A phenylalanine at the end of a helix is the landmark of this site on the target, a DUF3969 family protein. Several side chains of the starting design, a 75-residue minibinder, gather around its ring. All structures described here, and all gains, losses and ties, are computed rather than measured.

Target sequence: MITFENIQQLEKYTLMTMHGLFNQLKLGIISIENAEHTLFTPYMLETLSSLGVKDSIVDLIHKGTELEDFAAFNLSIEDTVTVCLQRTEELLKQYKNVEFNDKILINWRIIQEK

Starting binder: GFTEEEQARYGGVLLALLPIEERLLALDDDDAFLAVLEAIAESSRGTESFDLVVDFLERKWDRFLRRLRRRRRRR

Structure prediction before any mutation:
Amino acid sequence: MITFENIQQLEKYTLMTMHGLFNQLKLGIISIENAEHTLFTPYMLETLSSLGVKDSIVDLIHKGTELEDFAAFNLSIEDTVTVCLQRTEELLKQYKNVEFNDKILINWRIIQEK
Amino acid sequence: GFTEEEQARYGGVLLALLPIEERLLALDDDDAFLAVLEAIAESSRGTESFDLVVDFLERKWDRFLRRLRRRRRRR
Repeated sequence: MITFENIQQLEKYTLMTMHGLFNQLKLGIISIENAEHTLFTPYMLETLSSLGVKDSIVDLIHKGTELEDFAAFNLSIEDTVTVCLQRTEELLKQYKNVEFNDKILINWRIIQEK
Repeated sequence: GFTEEEQARYGGVLLALLPIEERLLALDDDDAFLAVLEAIAESSRGTESFDLVVDFLERKWDRFLRRLRRRRRRR
């Protein structure tokens, strides 16, 4: 379990995660299905929205959920991923002063024994 | 799944829907978006792909409604 002290940490972590996913999709390293299992789900959309995450971030997750439709119609995802990646980077610049601490990982270390 | 011809046809439909969805979401006009989706469904009626096209359009509709409700809650 990962915990955040405030919503800005959650937003920054989400942006960092999707930045990695969009880069990996662009490079062909991760499949669309695995990116969906990581972040781009209707569950994650509703959860983050209900927590009050900024609409611009939720909209990027929504774009991530649409990538499967491109694959179904044999369309390239490259243009969509490139735009999403650029937008993610623009948003991340607004969070450069948001810092994390070691508490984000404490519960993860406890779970490893089990 | 879709044949190669169907992928090209409905791929073009998907691409055309992208700017329409964004505009109708901004205009808060779910009736217009539903009408567009229903027109696409009607054009596929009687084809072997009809069920697959309807499944795709239902996903587009569900996603659009979720986006619209989120925007309405935050305004």

That ring is the target's Phe73, met by binder Phe2, Gln7, Tyr10, Leu14 and Phe56. Farther along, basic residues on the binder's third helix pair with target Asp55, Glu66, Glu68 and Asp69. Each variant is made from, and compared with, the best design so far, called the incumbent.

## Variant 1: L14F

What L14F does, basically, is reduce predicted binding. Leu14, in the binder's first helix, rests against target Asp69, Phe70, Phe73 and Leu75. A larger ring may be awkward here, but the variant has no reliable pose to confirm that. The starting design remains the incumbent.

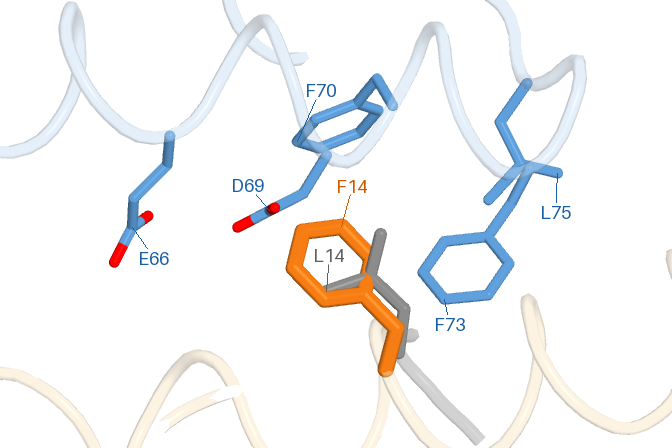
L14F beside target Glu66, Asp69, Phe70, Phe73 and Leu75, with the old side chain gray, the new one orange and target residues blue. Only one of the repeated predictions is pictured each time, with dashes for its possible hydrogen bonds; a bond that most other predictions lack is treated as absent in the text.

## Variant 2: E22Q

The E22Q variant is predicted to be a worse binder than the incumbent. Glu22, in the binder's first helix, forms a salt bridge with target Lys63. Glutamine keeps the size but removes the charge, a possible cause of the loss, although the variant's placement is uncertain. Glu22 stays.

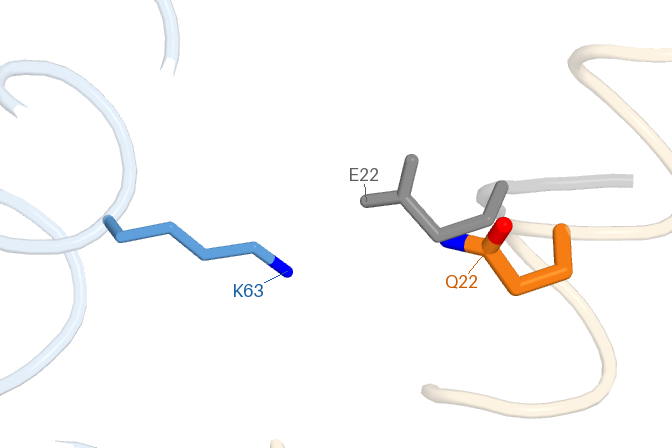
E22Q near target Lys63, with the variant laid onto the earlier pose.

## Variant 3: R66V

According to the prediction, the R66V variant binds better than the incumbent. Arg66, in the binder's third helix, has no steady partner, whereas valine settles against target Leu45 and Glu46. A compact nonpolar group plausibly suits the leucine and the glutamate's hydrocarbon stem.

Elsewhere, binder Arg59 gains packing and a salt bridge with target Glu68. Binder Glu22 loses its bridge to target Lys63, so that pair appears dispensable here. R66V is carried forward.

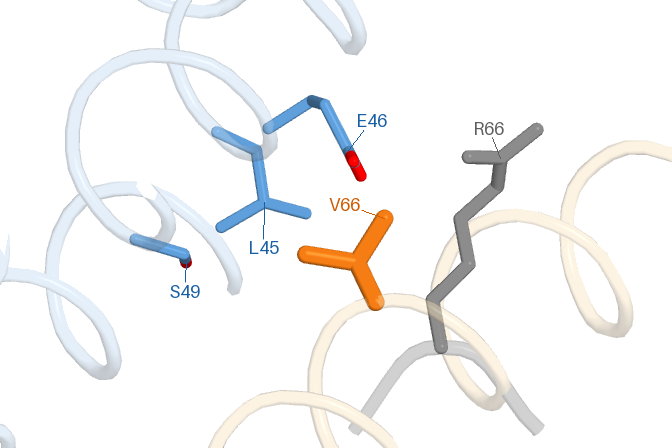
R66V with target Leu45, Glu46 and Ser49.

## Variant 4: L14F with Val66 in place

Predicted affinity after L14F is essentially unchanged this time. In the incumbent, binder Leu14 touches target Asp69, Phe70 and Phe73, and phenylalanine also reaches Leu75. Binder Arg67 gains a salt bridge to target Asp59, while binder Arg59 stops packing against target Glu68. The mutation's effect seems to depend on its background, but neither background rewards it, and Leu14 stays.

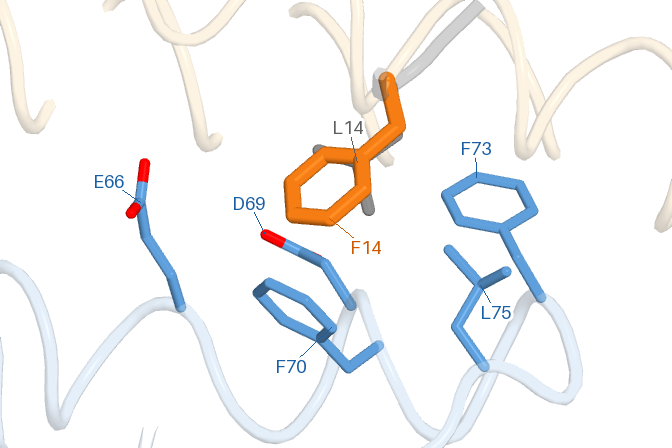
L14F among target Glu66, Asp69, Phe70, Phe73 and Leu75.

## Variant 5: R70I

The computed verdict on R70I is an improved binder. Arg70, in the binder's third helix, hydrogen-bonds to the backbone of target Ser49 and Val53, lies against Ser49, Asp55 and Val58, and pairs with the charge of Asp55. Isoleucine trades all this for packing against target Leu45 and Ser49.

Covering the leucine may be worth more than polar bonds that must compete with water. New hydrogen bonds, from binder Arg67 to target His62 and from binder Arg74 to target Ser49, may also help. R70I is carried forward.

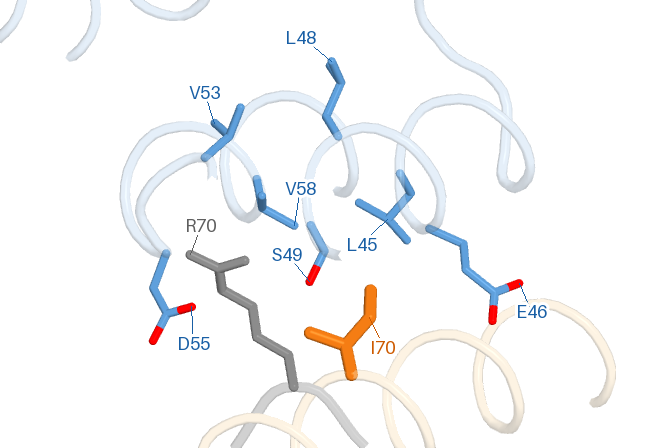
R70I with target Leu45, Ser49, Val53, Asp55 and Val58.

## Variant 6: R63N

In essence, R63N leaves predicted binding as it was. Arg63, in the binder's third helix, touches target Pro42 and Thr65, bonds to the Thr65 backbone and forms salt bridges with Glu68 and Asp69. Asparagine offers only a hydrogen bond to Thr65. Gains elsewhere, including binder Leu15 and Leu18 against target Phe70, may compensate. The incumbent keeps Arg63.

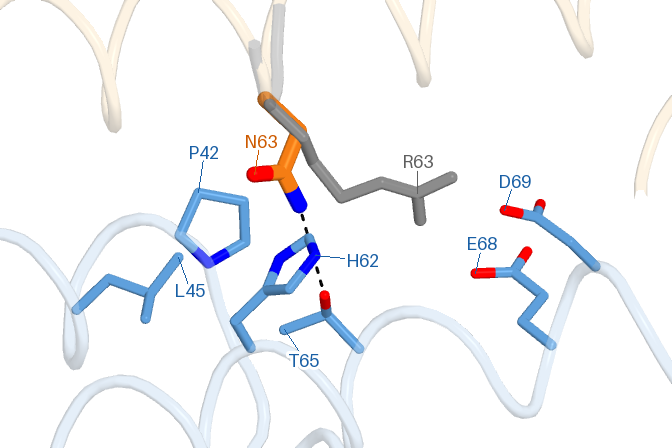
R63N with target Pro42, Thr65, Glu68 and Asp69.

## Variant 7: R67H

The R67H variant is modelled as a far worse binder than the incumbent. At this third-helix position, histidine preserves arginine's packing and hydrogen bond with target His62 and adds a bond to Asp59. However, binder Arg59 loses its salt bridge to target Asp69, and binder Arg63 its bond to the target Thr65 backbone. These losses may contribute, though they do not clearly explain so large a drop. Arg67 stays.

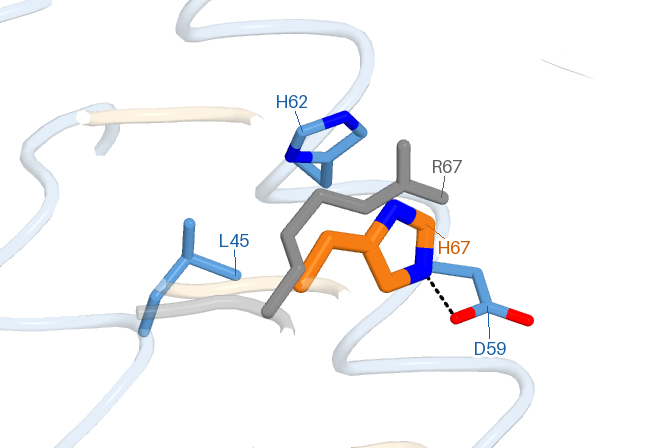
R67H with target Leu45, Asp59 and His62.

## Variant 8: V66P

The prediction has the V66P variant binding far more weakly than the incumbent. Binder Val66 sits against target Leu45 and Glu46, and with proline no dependable complex emerges. Proline lacks the backbone hydrogen that a helix needs, so it probably distorts the third helix. Val66 is retained.

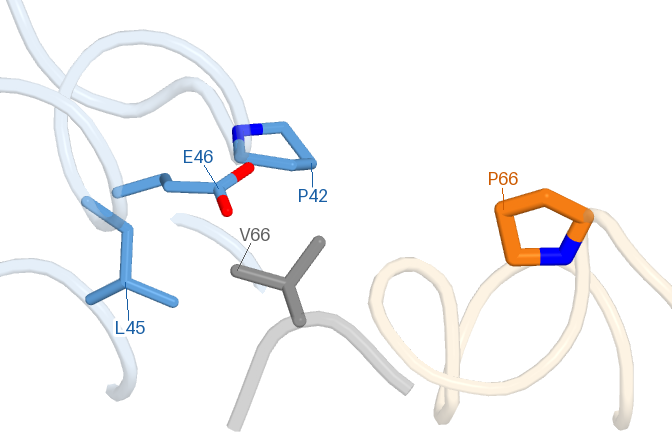
V66P overlaid on the earlier pose, beside target Pro42, Leu45 and Glu46.

## Variant 9: G11L

Expected affinity after G11L is sharply reduced. Gly11, in the binder's first helix, only grazes target Phe73 and Leu75, and the leucine variant cannot be placed with confidence. The absence of a side chain may be what lets the helix approach so closely. Gly11 stays.

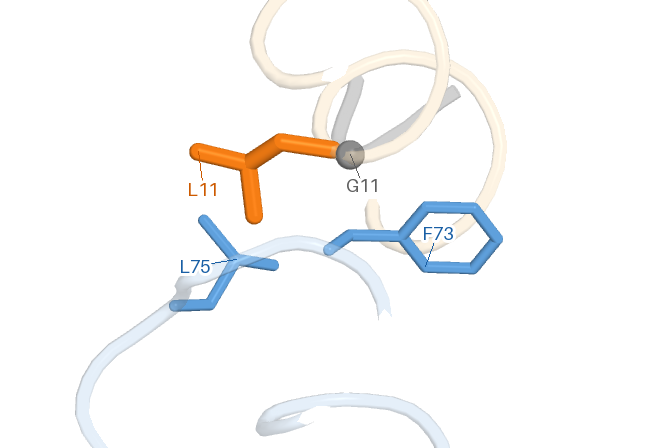
G11L overlaid on the earlier pose, beside target Phe73 and Leu75.

## Variant 10: F56M

For F56M, the computed verdict is a roughly equivalent binder. Methionine lies against target Asp69 and Phe73, just as Phe56 of the binder's third helix does, suggesting that nonpolar bulk suffices without a ring. Nearby contacts rearrange, with binder Leu14 exchanging target Phe73 for Leu75. The incumbent keeps Phe56.

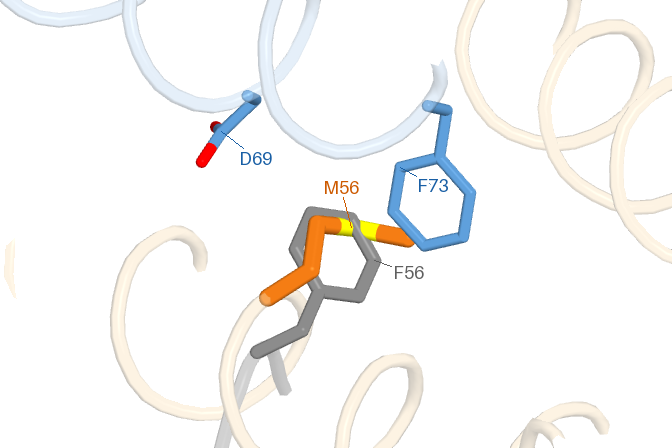
F56M with target Asp69 and Phe73.

## Variant 11: Y10E

What Y10E does is greatly weaken predicted binding. Tyr10, in the binder's first helix, leans on target Phe73, and the variant yields no trustworthy pose. Glutamate removes an aromatic surface and brings negative charge toward a region containing target Asp69, either of which could be costly. Tyr10 stays.

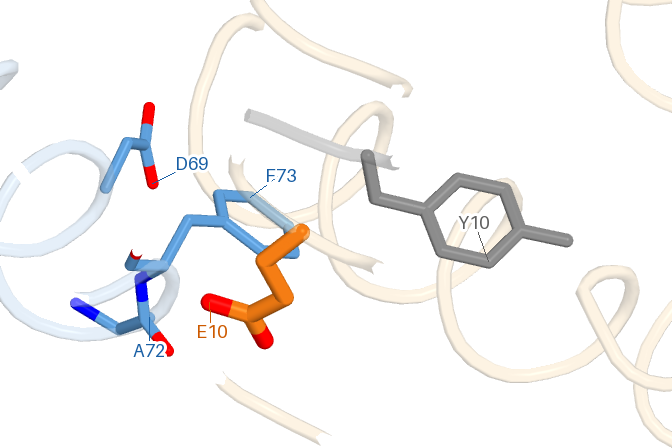
Y10E overlaid on the earlier pose, beside target Asp69, Ala72 and Phe73.

## Variant 12: K60Q

Against this target, the K60Q variant is predicted to be a better binder than the incumbent. Lys60, in the binder's third helix, forms a salt bridge with target Glu66, whereas glutamine hydrogen-bonds to Asp69. Binder Leu15 and Leu18 now reach target Phe70, although binder Arg63 loses its bridge to target Glu68 and binder Arg74 its bonds to target Ser49. The neutral amide may allow a closer fit around the aromatic patch. K60Q is carried forward.

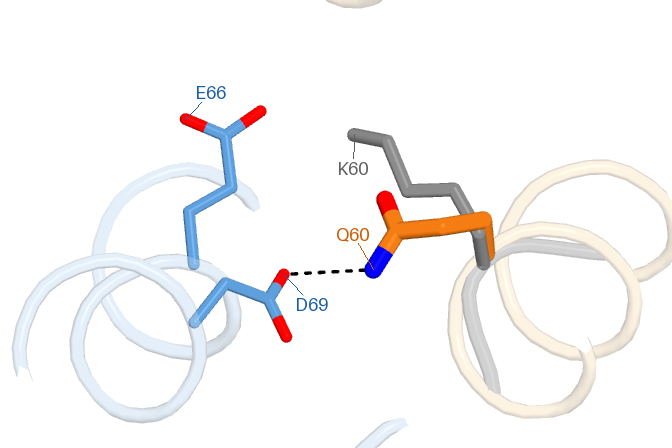
K60Q with target Glu66 and Asp69.

## Variant 13: A16Q

According to the prediction, the A16Q variant binds far worse than the incumbent. Ala16, in the binder's first helix, has no lasting contact with the target. Glutamine meets target Met1, Ile2 and Tyr13 and bonds to the Ile2 backbone, but in a shifted pose. Binder Val66 loses target Glu46, and binder Ile70 loses target Leu45, so the new contacts appear to cost more useful ones. Ala16 stays.

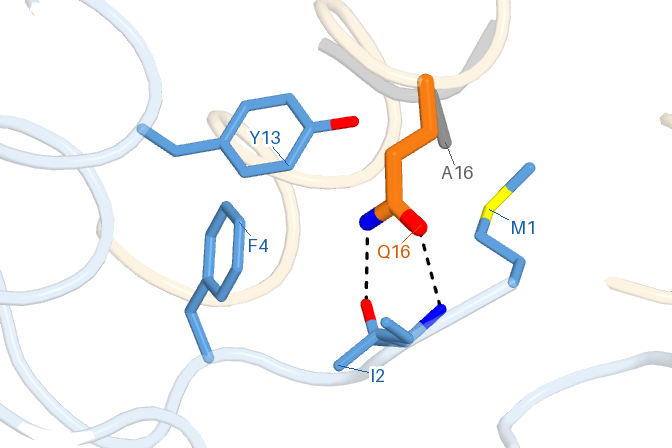
A16Q with target Met1, Ile2, Phe4 and Tyr13, the old binder laid onto the new pose.

## Variant 14: E5A

Computed affinity after E5A is reduced. Neither glutamate nor alanine at this position in the binder's first helix steadily touches the target, so the contacts do not explain the result. Glu5 is retained.

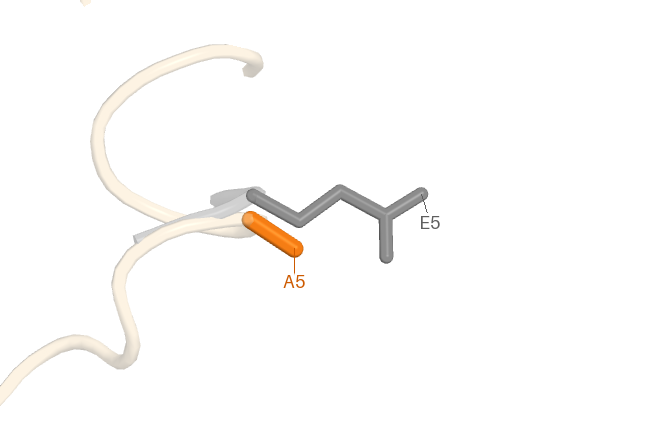
E5A, with no target residue close enough to be drawn.

## Variant 15: R69Y

The predicted verdict on R69Y is a severely impaired binder. Arg69, in the binder's third helix, forms a salt bridge with target Glu46. Tyrosine cannot supply that charge and its rigid ring may fit poorly, though the variant's pose is too uncertain to tell. Arg69 stays.

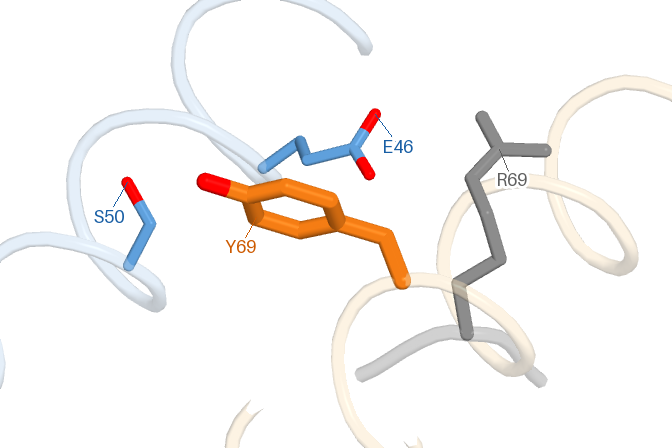
R69Y overlaid on the earlier pose, beside target Glu46 and Ser50.

## Variant 16: I70Q

Put simply, I70Q cuts predicted binding steeply. Binder Ile70 covers target Leu45, Glu46 and Ser49, and no convincing arrangement is found with glutamine. The amide presumably provides neither isoleucine's nonpolar fit nor the original arginine's reach and charge. Ile70 stays.

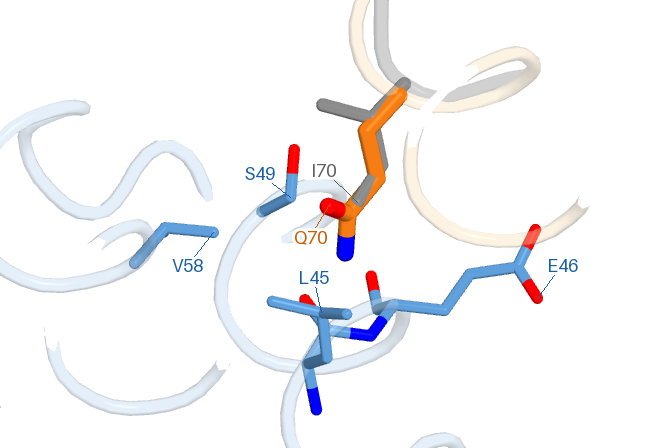
I70Q overlaid on the earlier pose, beside target Leu45, Glu46, Ser49 and Val58.

## What the target wants

The best design overall is K60Q/R66V/R70I, predicted to bind far better than the start, with a confidently modelled interface.

Final binder: GFTEEEQARYGGVLLALLPIEERLLALDDDDAFLAVLEAIAESSRGTESFDLVVDFLERQWDRFLVRLRIRRRRR

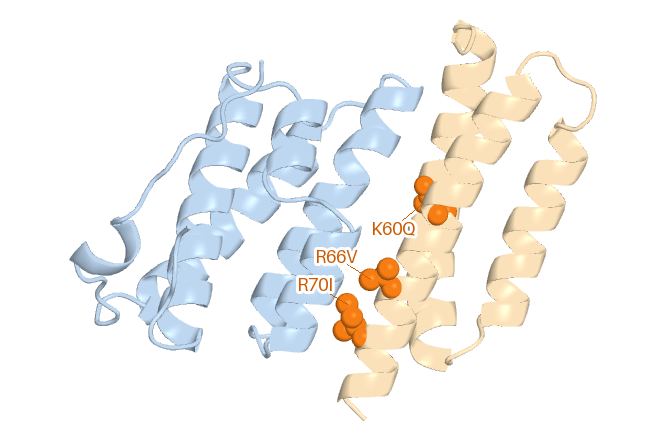
The final complex, with the target pale blue, the binder pale orange and the side chains changed by K60Q/R66V/R70I as orange spheres.

Around target Phe70, Phe73 and Leu75, the predictions favor a largely nonpolar cradle, built from binder Phe2, Gln7, Tyr10, Leu14, Leu15, Leu18 and Phe56. Methionine serves about as well at position 56, while a ring at 14 brings no benefit. Over target Leu45, they favor branched hydrophobic side chains, binder Val66 and Ile70.

Along the acidic surface, the favored design uses arginine selectively: binder Arg59 and Arg63 toward target Asp69, binder Arg69 and Arg73 toward target Glu46, and binder Arg74 toward target Asp55. Binder Arg67 engages target His62. Not every salt bridge is needed, since binder position 63 tolerates asparagine and position 60 does better with glutamine than lysine.

On the binder, the predictions argue against enlarging Gly11 or Ala16, putting proline at 66, an acid at 10, histidine at 67, tyrosine at 69 or glutamine at 70, and neutralizing Glu5 or Glu22. They favor covering both hydrophobic patches of the target, with polar partners that preserve that fit.